# Reshaping a nanobody against a Rikenellaceae enzyme

The target is a biotin-dependent enzyme from Rikenellaceae, possibly just one domain of it.

Target sequence: MSKKEELNPDYTTFIIDDTKYETIVPTKVSNRKAWERPNPNMITSFLPGTILELYVKEGDVVKAGDKLLLFEAMKMHTAITAPFDATVKAIKISTGDKVPKGELLIELK

Its site combines strand residues, including Leu52, Glu53, Leu70 and His77, with loop residues, including Tyr55, Val56, Asp66, Lys67 and Lys75.

Starting nanobody: QVQLQESGGGLVQAGGSLRLSCAASGSIASRYAMTWYRQAPGKQREWVATMFSGGSTRYASSVEGRFTLSRDNAKNTVYLQMNSLKPEDTAVYYCNLEARRNDYWGQGTQVTVSS

Predicted starting complex, target first:
């Protein structure tokens, strides 16, 4: 993720990885969703955005760090990468799609 | 496995136009973003413009309105039409194909804009 983040000025992971701006204010009260563990095989959108590129097809074998798709949010582009070695089980989106936060993009197995 | 070949560079007077081509060999060029970068001597490589596989385009602010991308999918070729050229556009222009694990680069084509 951080190896080539300065190669293209429109690519920045720190804006997309701005999980801090979505959760920067700790709240005293959390709901039951705080107990829910994310399924690591479910690659979901972190922000509302647009799918710019799709680097994989269903059935592809990927290694950790491989690009899965390119995502545009808030004028910034970020590659979403495989978190571990996996096979692409399903792809739920197409290039050009606009997706809300939390949308399932790619399922791994 | 992908080879990229730039062409169309040359010497032109300020205000003139050139059209660069980036032809990709192999079967995957139209599946991935193809990007133009440029590098003047002694300077860092600068992003110029990107054609995404779905056909949308993005441009660096320094060239927006003057440079236009287009694509011929049958030839696996992306074009950069450069109008209203300025001396500061002088550089070697490289095309890049961003694949899943690897980036592929061409050897570059020289653009020289004389005042």

Numbering is sequential along each chain, rather than following an antibody scheme. Every substitution is in the binder, usually in its recognition loops, the CDRs. Each variant is compared with the template, the best design so far. All structures here are modeled, so every effect on binding is a prediction, not a measurement.

## Tyrosine 32 to lysine, phenylalanine 52 to glutamine, arginine 100 to glutamate

Q: What happens when all three CDRs change together?

A: Predicted affinity falls, and the template stays. Binder Tyr32 packs on target Tyr55, Phe52 covers target Leu52, Glu53, Leu70 and His77, and Arg100 pairs with target Asp60. The variant has no reliable pose. Glutamate may be repelled by the target's Asp60 and Asp66, but its effect is not isolated.

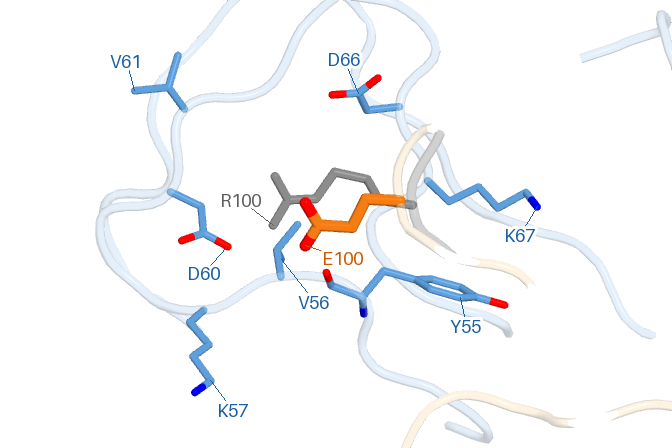
Arginine 100 to glutamate, overlaid on the earlier pose near target Asp60 and Asp66, with the old side chain gray, the new orange and target residues blue. These views use one predicted model apiece and draw its polar contacts as dashes; the text goes by what most predictions agree on, which may be fewer bonds.

## Phenylalanine 52 to alanine, alanine 99 to aspartate

Q: How does the binder fare with a ring removed and an acid added?

A: The pair is expected to enhance affinity and enters the template. Binder Ala52 touches only target Glu53, while Asp99 makes a backbone hydrogen bond to target Lys67, which alanine merely grazed. The pose shifts: binder Ala33 loses its hydrogen bond to target Glu53, but Arg31 reaches target Tyr55 and Val56, and framework Trp47 meets target His77. Removing the ring may permit this reseating, though neither substitution is tested alone.

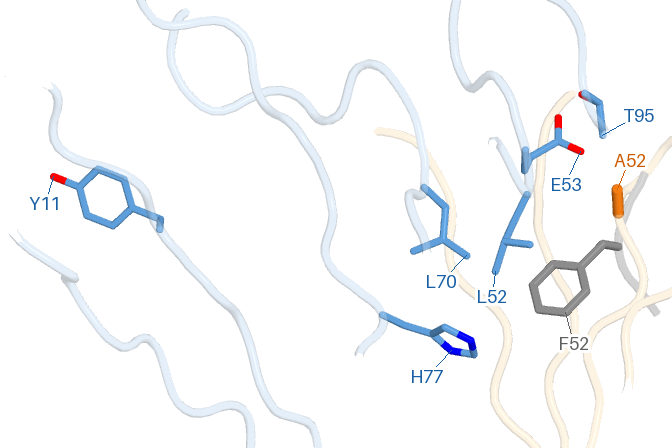
Phenylalanine 52 to alanine, with target Leu52, Glu53, Leu70 and His77.

## Tyrosine 32 to arginine, asparagine 102 to leucine

Q: What follows from a charge in CDR1 and a hydrocarbon in CDR3?

A: Predicted affinity falls sharply. In the template, binder Tyr32 only brushes the target, and Asn102 bonds through its backbone to target Lys67. Leucine could in principle keep that bond, and with no dependable pose, the contacts leave the loss unexplained.

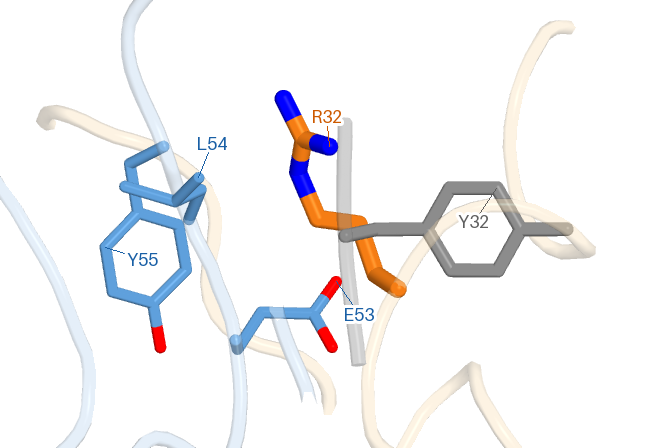
Tyrosine 32 to arginine, with target Glu53, Leu54 and Tyr55.

## Arginine 58 to glutamate, arginine 100 to methionine

Q: What does exchanging these arginines in CDR2 and CDR3 do?

A: It is expected to reduce affinity greatly. Binder Arg58 forms a salt bridge with target Glu72, though it lies near the like-charged target Lys98, and Arg100 bridges to target Asp60. Neither replacement can keep those pairings, but the variant cannot be placed reliably, so the cause remains open.

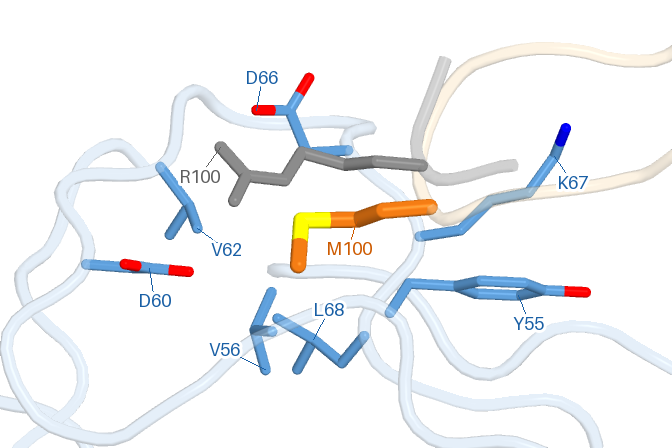
Arginine 100 to methionine, overlaid on the earlier pose near target Asp60, Asp66 and Lys67.

## Alanine 33 to valine

Q: What difference does a branched side chain make in CDR1?

A: Predicted affinity rises, and valine joins the template. Alanine packs only on target Glu53, whereas valine also reaches target Tyr55 and Leu70, probably filling a small hydrophobic space. Binder Arg31 moves its hydrogen bond from the backbone of target Val56 to that of Leu54.

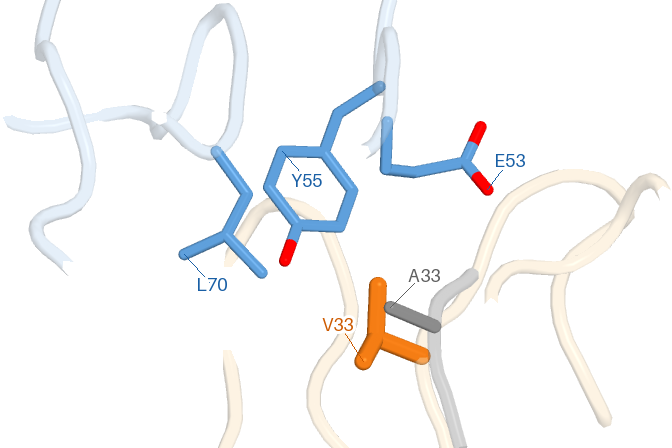
Alanine 33 to valine, with target Glu53, Tyr55 and Leu70.

## Valine 33 to histidine

Q: How does a ring fare in the same place?

A: Predicted affinity drops steeply, so valine stays. No trustworthy pose emerges. Histidine is larger and more polar, and probably fits poorly where valine nestles against target Glu53, Tyr55 and Leu70.

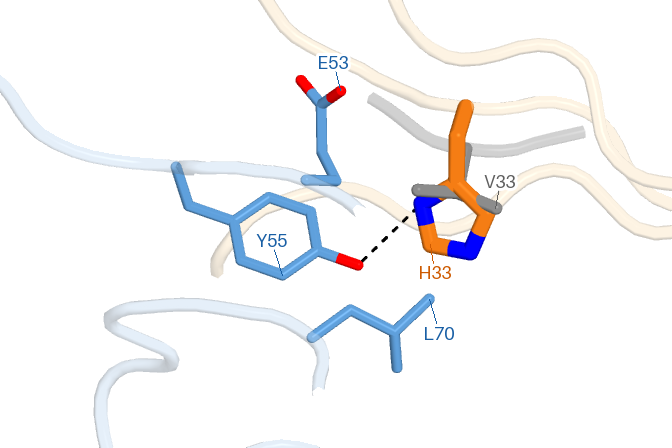
Valine 33 to histidine, with target Glu53, Tyr55 and Leu70.

## Tyrosine 32 to histidine, arginine 100 to methionine

Q: What comes of a smaller CDR1 ring and a neutral CDR3 side chain?

A: Together they are expected to enhance affinity, and both are kept. Binder His32 remains peripheral. Met100 gives up the salt bridge to target Asp60 but adds packing on Tyr55, retaining contact with Asp66 and the backbone bond to Lys67. Binder Arg31 bonds to target Val56 again. Flexible, nonpolar methionine may suit this surface, though the credit belongs to the pair.

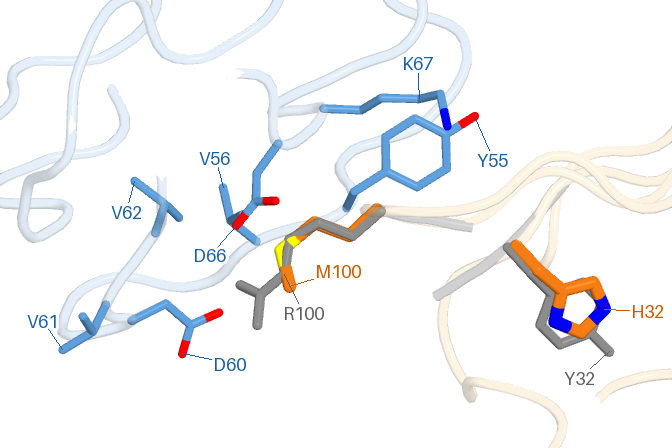
Arginine 100 to methionine and tyrosine 32 to histidine, with target Tyr55, Asp60, Asp66 and Lys67.

## Histidine 32 to tyrosine, valine 33 to leucine

Q: What if both CDR1 neighbors grow?

A: Predicted affinity falls heavily, and no convincing pose remains. Binder Tyr32 has already coexisted with Val33, so suspicion rests on leucine, which may be too long for the space beside target Tyr55 and Leu70.

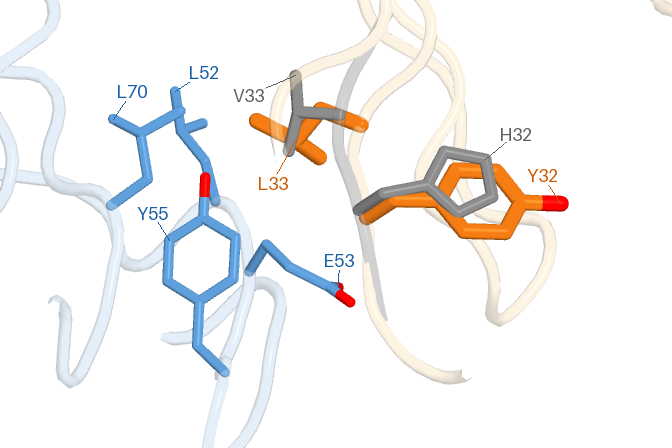
Valine 33 to leucine and histidine 32 to tyrosine, with target Glu53, Tyr55 and Leu70.

## Arginine 31 to lysine, threonine 50 to serine

Q: How do chemically similar replacements behave in CDR1 and CDR2?

A: They are expected to reduce affinity and are set aside. Binder Lys31 packs on target Glu53 and Tyr55 but loses arginine's contact with Lys57 and hydrogen bond to Val56. Ser50, a methyl group smaller, scarcely reaches target His77. Binder Val33 also leaves target Tyr55, and Ser53 loses its backbone bond to target Glu53. Preserving charge and polarity apparently does not preserve fit.

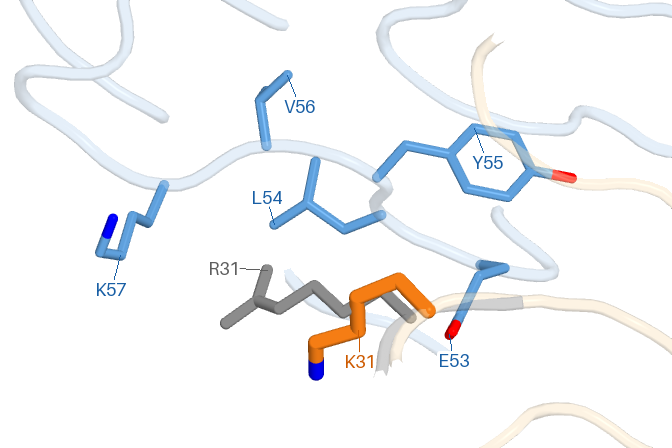
Arginine 31 to lysine, with target Glu53, Tyr55, Val56 and Lys57.

## Arginine 31 to histidine, aspartate 103 to phenylalanine

Q: What do rings do in place of these CDR1 and CDR3 charges?

A: A large fall in affinity is predicted, with no credible pose. Histidine probably lacks the reach of binder Arg31 toward target Val56, and phenylalanine cannot reproduce the salt bridge from Asp103 to target Lys67. Either loss could contribute.

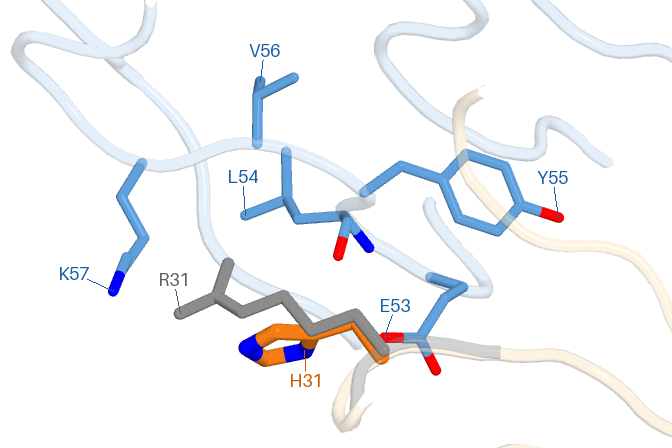
Arginine 31 to histidine, overlaid on the earlier pose near target Tyr55, Val56 and Lys57.

## Threonine 50 to isoleucine, arginine 58 to aspartate, glutamate 98 to serine

Q: How does a charge reversal fare alongside other CDR2 and CDR3 substitutions?

A: Predicted affinity rises, and all three enter the template. Binder Ile50 keeps packing on target His77. Position 58 switches salt-bridge partners from target Glu72 to Lys75, while Ser98 largely withdraws from target Tyr55 and Lys67. Binder Trp47 gains a hydrogen bond to the backbone of target Lys75, and Met100 packs on target Val56. Engaging Lys75 may help, but the individual contributions are unknown.

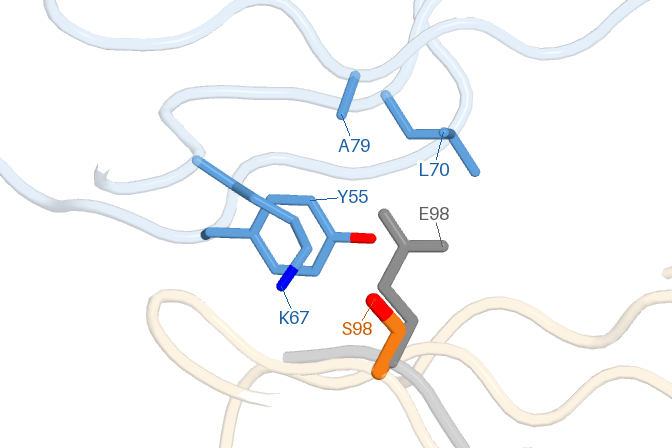
Glutamate 98 to serine, with target Tyr55, Lys67 and Leu70.

## Histidine 32 to aspartate, serine 53 to tyrosine

Q: What happens with an acid in CDR1 and a ring in CDR2?

A: The variant is expected to reduce affinity substantially. Binder Tyr53 keeps the backbone bond to target Glu53 but loses serine's side-chain bond, and Asp32 brings like charge near that glutamate. Both may hurt, despite new backbone bonds from binder Gly54 to target Glu53 and Thr95.

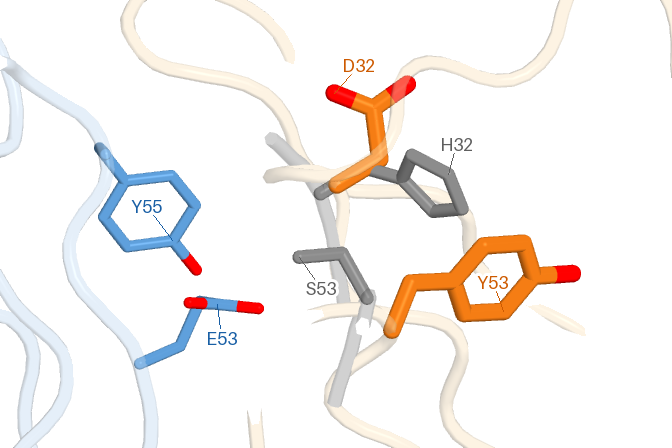
Serine 53 to tyrosine and histidine 32 to aspartate, with target Glu53 and Tyr55.

## Arginine 31 to glutamate, arginine 101 to lysine

Q: What if a CDR1 charge is reversed and a CDR3 charge conserved?

A: Predicted affinity falls. Binder Lys101 retains arginine's packing and salt bridge with target Asp66, whereas Glu31 makes no lasting contact. Losing the hold on target Tyr55, Val56 and Lys57 is the likelier cause.

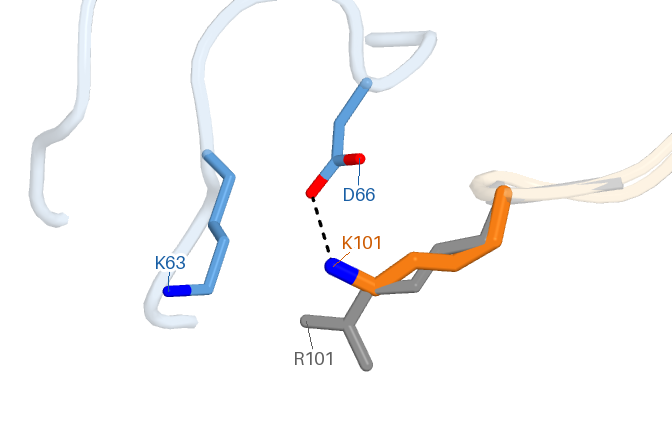
Arginine 101 to lysine, with the old binder overlaid on the new pose near target Lys63 and Asp66.

## Serine 53 to asparagine

Q: How does an amide compare with a hydroxyl in CDR2?

A: It is expected to reduce affinity, so serine stays. Binder Ser53 bonds to target Glu53 through backbone and side chain, while asparagine hardly touches it. New bonds from binder Asp58 to target His77 and Ser98 to target Lys67 apparently cannot compensate. The short hydroxyl seems to supply the needed geometry.

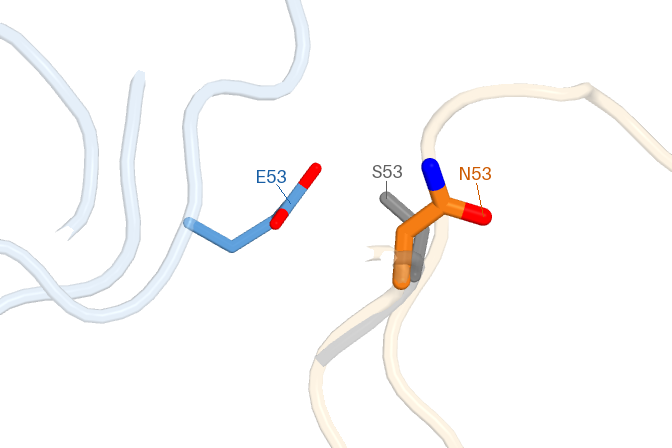
Serine 53 to asparagine, with target Glu53.

## Isoleucine 50 to threonine, methionine 100 to leucine, aspartate 103 to glycine

Q: What follows from restoring the CDR2 threonine while altering CDR3?

A: Predicted affinity plunges, and the pose becomes uncertain. Binder Thr50 packed on target His77 in earlier templates, making CDR3 more suspect. Glycine removes the salt bridge to target Lys67, and branched leucine may fit target Val56 and Asp66 less well than methionine.

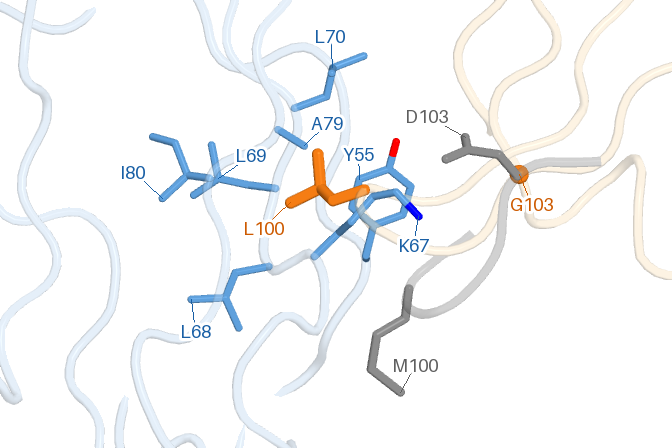
Methionine 100 to leucine and aspartate 103 to glycine, overlaid on the earlier pose near target Tyr55 and Lys67.

## Valine 33 to tryptophan, serine 53 to asparagine

Q: What does a large CDR1 ring add to the asparagine variant?

A: Predicted affinity falls far below the template's. Binder Asn53 alone costs less and still yields a pose, whereas this pair gives no reliable one. Tryptophan probably overfills the space against target Glu53, Tyr55 and Leu70.

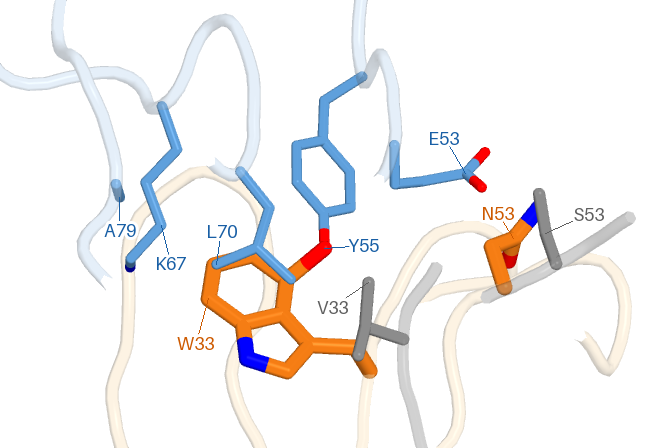
Valine 33 to tryptophan and serine 53 to asparagine, with target Glu53, Tyr55 and Leu70.

## Isoleucine 50 to tryptophan, serine 53 to tyrosine, serine 98 to leucine

Q: How does the interface respond to more bulk in CDR2 and CDR3?

A: It is expected to reduce affinity severely. In the template, binder Ile50 rests on target His77, Ser53 bonds to target Glu53, and Ser98 skirts target Tyr55 and Lys67. Crowding is plausible, but without a dependable pose it cannot be located.

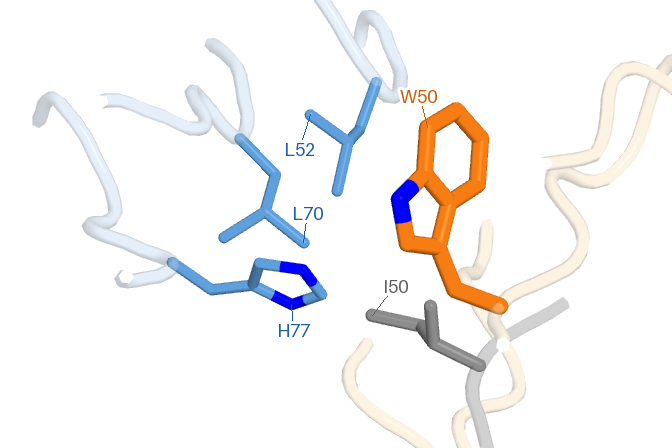
Isoleucine 50 to tryptophan, with target Leu52, Leu70 and His77.

## The resulting design

The best design carries His32, Val33, Ile50, Ala52, Asp58, Ser98, Asp99 and Met100. Its predicted affinity is far above the starting nanobody's, and its interface is modeled with confidence.

Final sequence: QVQLQESGGGLVQAGGSLRLSCAASGSIASRHVMTWYRQAPGKQREWVAIMASGGSTDYASSVEGRFTLSRDNAKNTVYLQMNSLKPEDTAVYYCNLSDMRNDYWGQGTQVTVSS

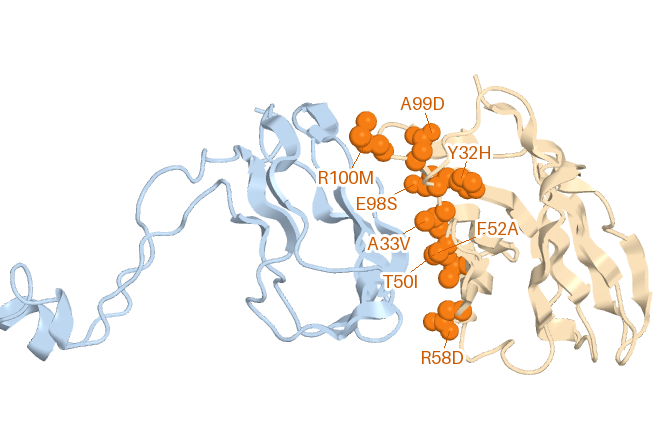
The whole final complex, with the target pale blue, the binder pale orange and side chains that differ from the start as orange spheres.

## What this target wants from a binder

The predictions favor compact side chains around target Glu53: valine at binder position 33, packing also on target Tyr55 and Leu70, and serine at 53 for hydrogen bonding. Long-reaching arginine at binder position 31 holds target Tyr55, Val56 and Lys57.

In CDR3, they favor backbone bonds from binder positions 99, 100 and 102 to target Lys67, with Asp103 supplying its countercharge. A basic residue at 101 pairs with target Asp66, and flexible Met100 packs nearby. Binder Trp47, Ile50, Asp58 and Tyr59 engage the target's Lys75 and His77 patch through packing, charge pairing and hydrogen bonds. Much of this support comes from combined substitutions.

The predictions argue against side chains larger than valine at binder position 33 or serine at 53 and, less directly, against replacing Arg31 or Asp103.